User: What surface does this minibinder cover on the Appavirus tail terminator?

Target: MTTWLRELRYAVADTTAAESAGLITWRRPDGPEPVYLPSEIGIHGVVMPESPDEAIALNLYPVQESPDTIVGAQFRMRAKTDSRLDLIEDALSNCWLDRWGGTLGGIRLVLATWASGASLGQDQNGRLERSANVYLRVERPLAHRTT

Starting binder: MKKKLFVLELVTKDGKNYTVVVFQTEEKLEEFYENNAADLEDVEAEFLSAKESLEKLKKADVKKVFFQPNLEDGPAEWMPPEELEEKIEELENQ

Predicted starting complex, target first:
Amino acid sequence: MTTWLRELRYAVADTTAAESAGLITWRRPDGPEPVYLPSEIGIHGVVMPESPDEAIALNLYPVQESPDTIVGAQFRMRAKTDSRLDLIEDALSNCWLDRWGGTLGGIRLVLATWASGASLGQDQNGRLERSANVYLRVERPLAHRTT
Amino acid sequence: MKKKLFVLELVTKDGKNYTVVVFQTEEKLEEFYENNAADLEDVEAEFLSAKESLEKLKKADVKKVFFQPNLEDGPAEWMPPEELEEKIEELENQ
């Protein structure tokens, strides 16, 4: 499994969209980055897209390897108003705040916790951005580990 | 002595939105780049020193840049390049 963080990121995005009550959309990339309709709030990878105005960029980063594997998930969200960002943030917290158990793309989730949130100011087009960081305690599938 | 910082600069294809991601080691930058290579196909990505990044932003007359100082945790925000220079100096002095 050479890209387990990418598959974990895809599972995080899929779960987020599935549990957003239709507010958030995610399409698994198949070559080029997916294009989202102006009415959709899409989850993107590394970089916030030029359009549409409402979007989420999701990045994973290592936090801790041992004794438990903890992966940080940063959701960078953008919208034109604070009230729209509030809706997006509410959907994220409803999904990830104190979430325990289950699996993410075949990776066992022990616990997800809400680590931080912050205003990120405005982009060059005056759109507002926020971040939310979630720590995912997971069981990394390594060859030396027995399930 | 002050830390050397490693910068991954990302620019949207329309040339409008600049992101500066800052790493304390080249190894962390390379790990980030490899883990996200497929998603970077839609942007122009460049490995720069902090000085090169600030010079490029000035030459391109960039008004605001998205600054990500540490991908593990910490404040990230849109800022003018002159504020970015101040933040970089703070990080170099840690």

Expert: It covers a hydrophobic loop, nearby strands and part of a helix. Binder L10, F32, L40 and V43 rest on target V46 or V47, and binder D39 forms a salt bridge with target R9. Binder F66 lies against target R76 and L120, while binder W78 pairs its backbone with that leucine. All structures and outcomes here are computed, with nothing measured in an assay.

User: Does F32S+D73Q make it bind more tightly?

Expert: No, predicted binding is far weaker. Binder F32 covers target V46, while binder D73 only grazes target Y61, S116 and Y135. The mutant has no reliable pose. Losing the aromatic ring is a plausible cause, but the mutations aren't separated.

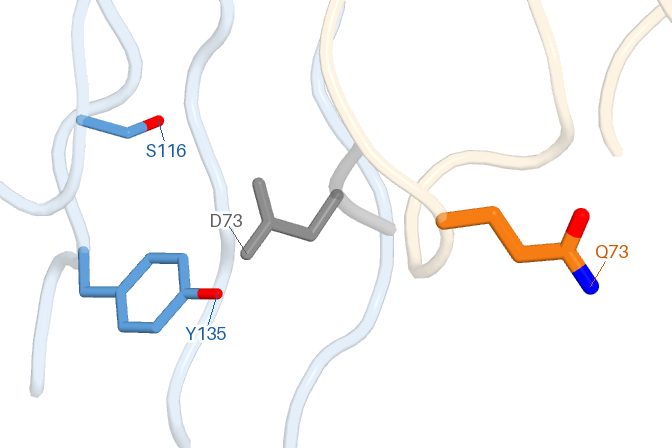
Binder D73Q is overlaid on the starting pose near target S116 and Y135, with the old side chain gray, the new one orange and target residues blue. Throughout, dashed lines are the polar contacts of just the one model drawn; the discussion ignores those that don't recur across predictions.

User: Up, down or flat for E41P+L71M?

Expert: Up, by prediction. Binder position 41 goes from no stable contact to brushing target E33, and M71 adds a light touch on target P62 to that on Y61. Proline may stiffen the loop and removes a negative charge near E33, though either mutation could be responsible. This becomes the working design.

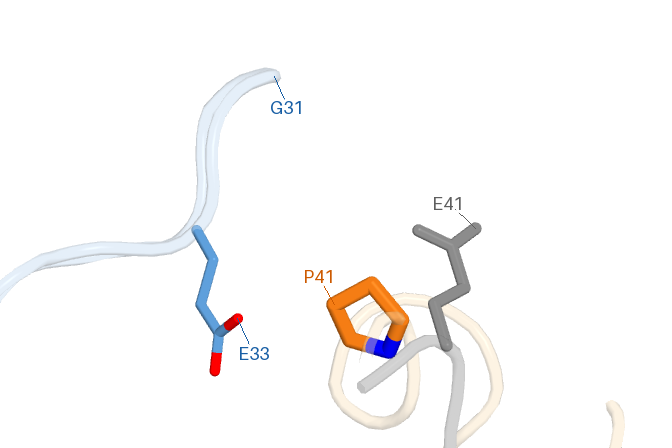
Binder E41P is shown with target G31 and E33.

User: Does F32P+E77D make it a weaker binder?

Expert: Yes, much weaker in the model, with no dependable pose. Proline removes the binder ring covering target V46 and may disrupt the first helix. Binder E77 only skims target L120, and its share of the loss is unknown.

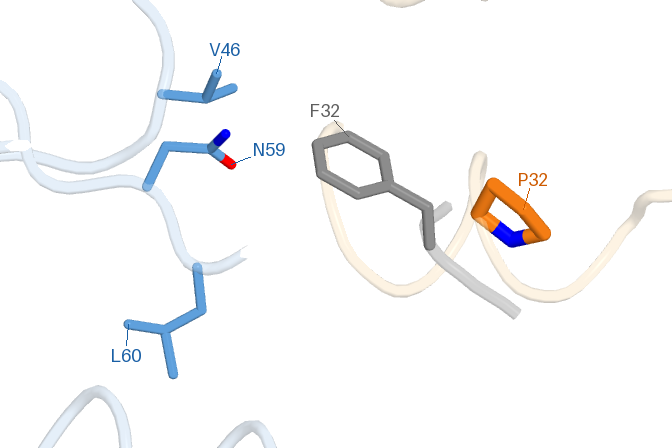
Binder F32P is overlaid on the working design's pose beside target V46, N59 and L60.

User: How would you characterise F66R+Q68N?

Expert: Strongly unfavourable: predicted binding suffers, and the pose is uncertain. Binder F66 sits against target R76 and L120, so arginine would put like charges together. Shortening binder Q68, which grazes target N59 and Q74, may also matter.

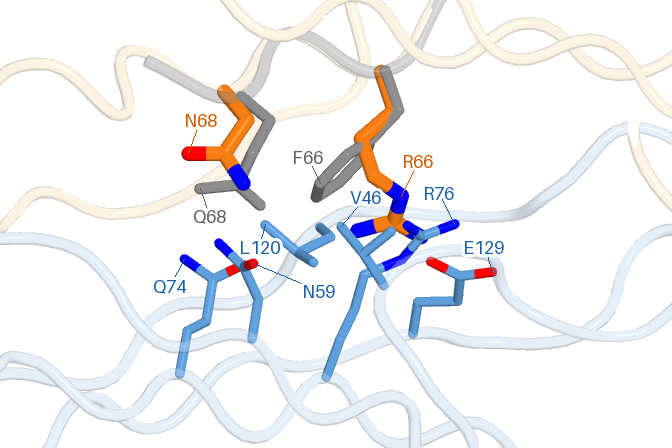
Binder F66R+Q68N is overlaid on the working design's pose among target V46, N59, Q74, R76, L120 and E129.

User: Does E77P bind more tightly than the working design?

Expert: No, it is predicted to be weaker. Both side chains just brush target L120. Proline lacks a backbone NH and may distort the binder strand where W78 pairs with the target. Elsewhere, the salt bridge from binder K28 to target E65 disappears.

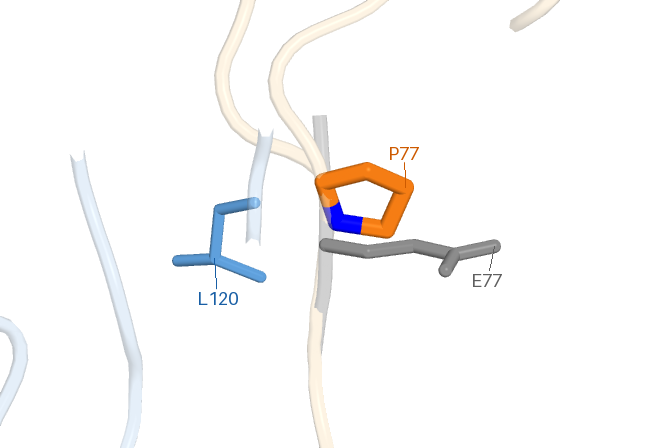
Binder E77P is shown with target L120.

User: Which way does D39F+E77N move binding?

Expert: The prediction is flat. Binder F39 gives up the salt bridge to target R9, keeps contact with R9, Y10 and P29, and adds W26, H44 and G45. Binder N77 sits more snugly on target L120. The extra packing may offset the lost charge pair, but neither mutation is kept.

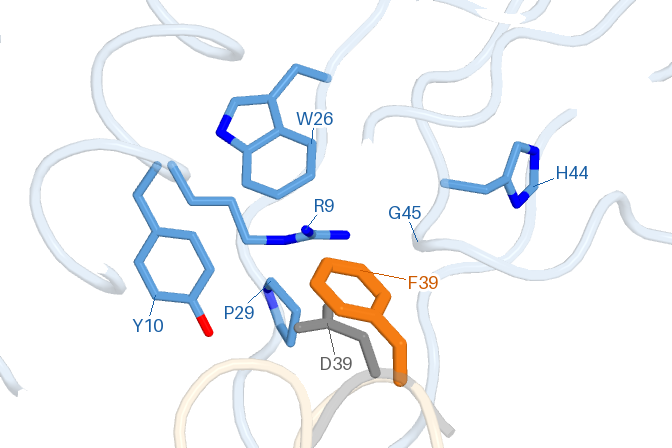
Binder D39F is shown among target R9, Y10, W26, P29, H44 and G45.

User: Does D14F+K16I weaken binding?

Expert: Yes, in the model. Binder F14 removes a like charge near target E50 but finds no lasting contact. Binder I16 keeps the backbone hydrogen bond to target Q124 and leans on E50. Hydrophobic side chains may be poor partners for this polar patch.

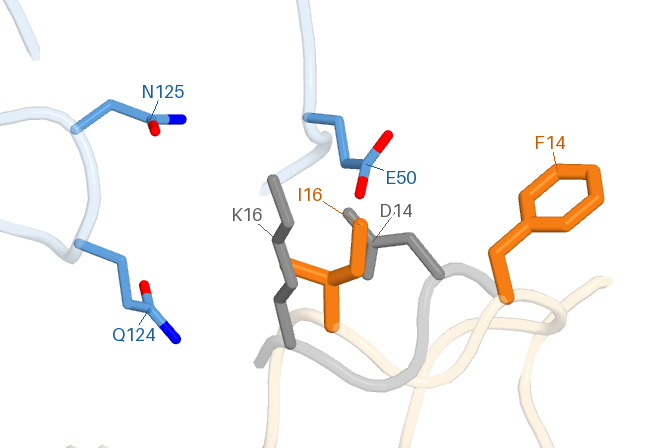
Binder D14F+K16I is shown with target E50, Q124 and N125.

User: What is the effect of E34H+D73I?

Expert: Unfavourable: computed binding suffers. Binder position 34 loses its faint contact with target T2, and position 73 has no stable contact before or after. Binder F32 slips off target V46 while binder L40 settles onto it, so the harm may be indirect.

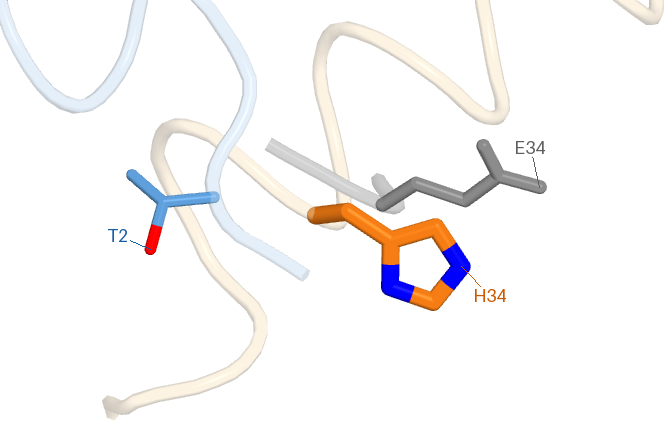
Binder E34H is shown with target T2.

User: Is binding tighter with F32M+E77F?

Expert: No, it is expected to be weaker, and no trustworthy pose emerges. Methionine is hydrophobic but may not replace binder F32's flat ring on target V46. Binder F77 also adds bulk beside target L120, so the cause is ambiguous.

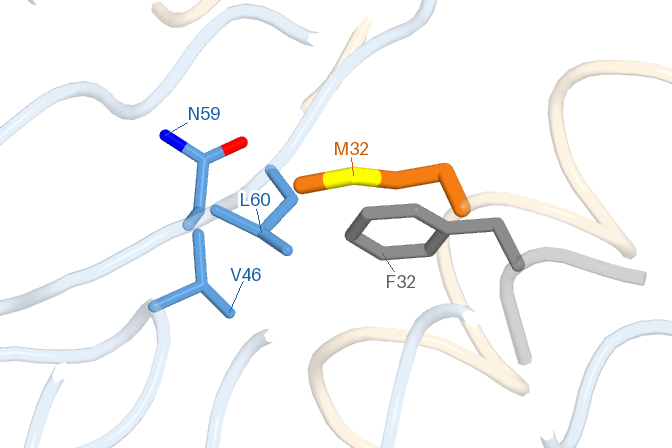
Binder F32M is shown with target V46, N59 and L60.

User: Up, down or flat for K16S+F32L?

Expert: Far down, by prediction, with no reliable pose. Binder K16's backbone bonds to target Q124, and binder F32 covers target V46. Every F32 replacement so far leaves the pose uncertain, suggesting that the ring matters, although each comes with another mutation.

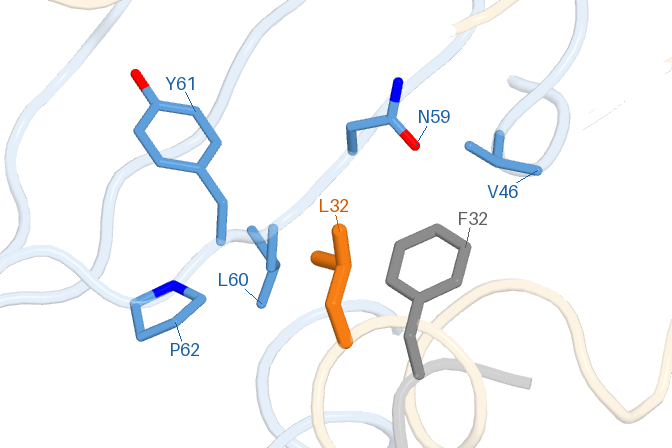
Binder F32L is shown with target V46, N59, L60, Y61 and P62.

User: Is D73N a weaker binder?

Expert: Not weaker; it is predicted to be stronger. Neither side chain holds a steady target contact, so local contacts don't explain the gain. Elsewhere, binder N35 meets target L5, and binder N36 rests on target N59 and bonds to L60's backbone. Those contacts also appear in weaker mutants, however. D73N joins the working design.

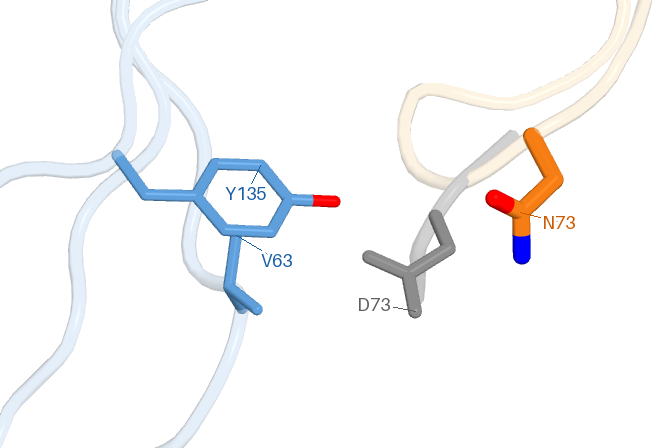
Binder D73N is shown with target V63 and Y135.

User: How would you describe the effect of K16T?

Expert: Unfavourable: modelled binding drops. Binder K16 lies along target E50 and bonds through its backbone to target Q124. Threonine trades both for a hydrogen bond to E50. Lysine's length and positive charge probably suit this acidic neighbour better.

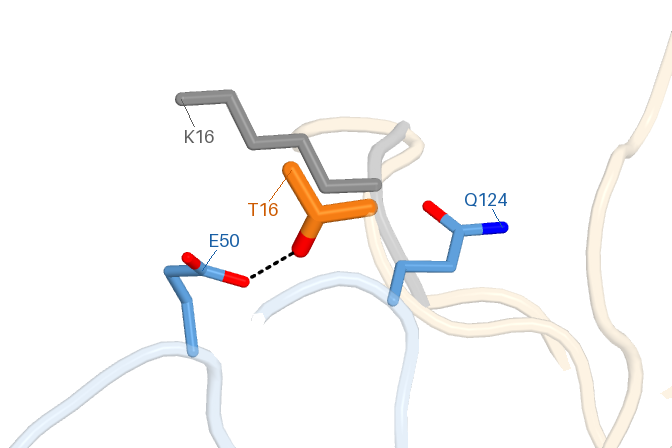
Binder K16T is shown with target E50 and Q124.

User: Does D14N+E77G tighten binding?

Expert: Yes, predicted binding is far tighter. Binder N14 replaces a like-charge encounter with target E50 by a hydrogen bond, while binder G77 still only skims target L120. Binder K64 and N70 gain hydrogen bonds to target Q124 and N59, respectively. Relieved repulsion is a likely contributor, though neither mutation is isolated. Both enter the working design.

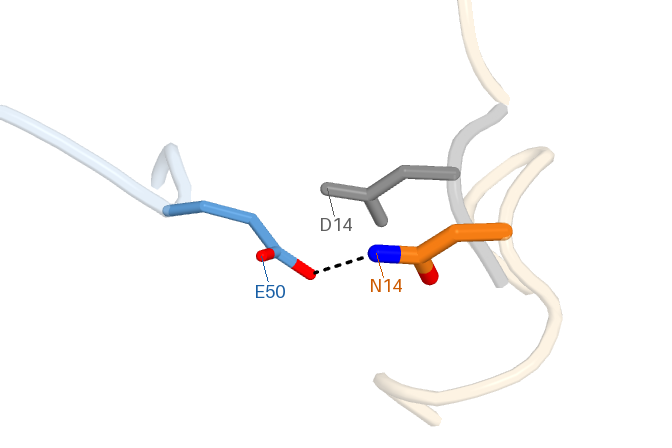
Binder D14N is shown with target E50.

User: Which direction for K16A+G77L?

Expert: Sharply down in the prediction. Binder A16 keeps the backbone bond to target Q124 but lacks a positive charge near target E50. Binder L77 loses even the light contact with target L120, and binder E72 leaves target Y135. Either mutation could be the cause.

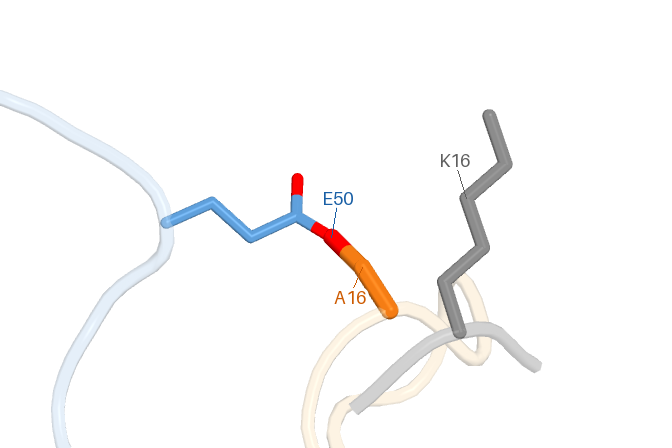
Binder K16A is shown with target E50.

User: Does N14R+L40V leave it weaker?

Expert: No, stronger in the model. Binder R14 rests against target E50 and bonds to it through the backbone. Its charge complements E50, though no salt bridge appears. Binder V40 nestles against target G45 and V46, whereas leucine only grazed V46 and V47. Either could help, and both are kept.

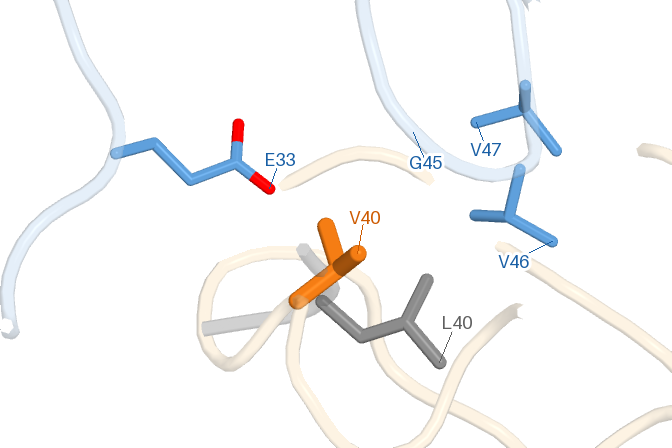
Binder L40V is shown with target E33, G45, V46 and V47.

User: Which design is best overall?

Expert: That last mutant, which is D14R+L40V+E41P+L71M+D73N+E77G relative to the start. Its predicted binding is far better than the starting design's, and its interface is modelled with confidence.

Final binder: MKKKLFVLELVTKRGKNYTVVVFQTEEKLEEFYENNAADVPDVEAEFLSAKESLEKLKKADVKKVFFQPNMENGPAGWMPPEELEEKIEELENQ

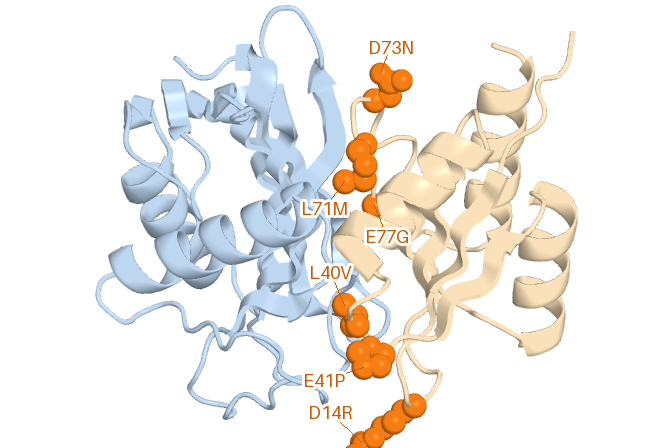
The final complex shows the target in pale blue, the binder in pale orange and side chains that differ from the start as orange spheres.

User: What does this target want from a binder?

Expert: The predictions favour hydrophobic cover for target V46 and V47, supplied by binder L10, F32, V40 and V43, with phenylalanine apparently preferred at 32. They favour keeping binder F66 against target R76 and L120, and W78 paired with L120's backbone and hydrogen-bonded to target E129. Near target E50 and Q124, they favour lysine at binder position 16 and asparagine or arginine at 14. Binder position 39 appears to accept either aspartate or phenylalanine beside target R9, and asparagine beats aspartate at 73 for unclear reasons.

They argue against shortening binder K16 or putting proline at 77. More tentatively, since the evidence comes from paired mutations, they argue against replacing F32, an acid facing target E50, a positive charge facing target R76, and bulky hydrophobic residues at binder position 77.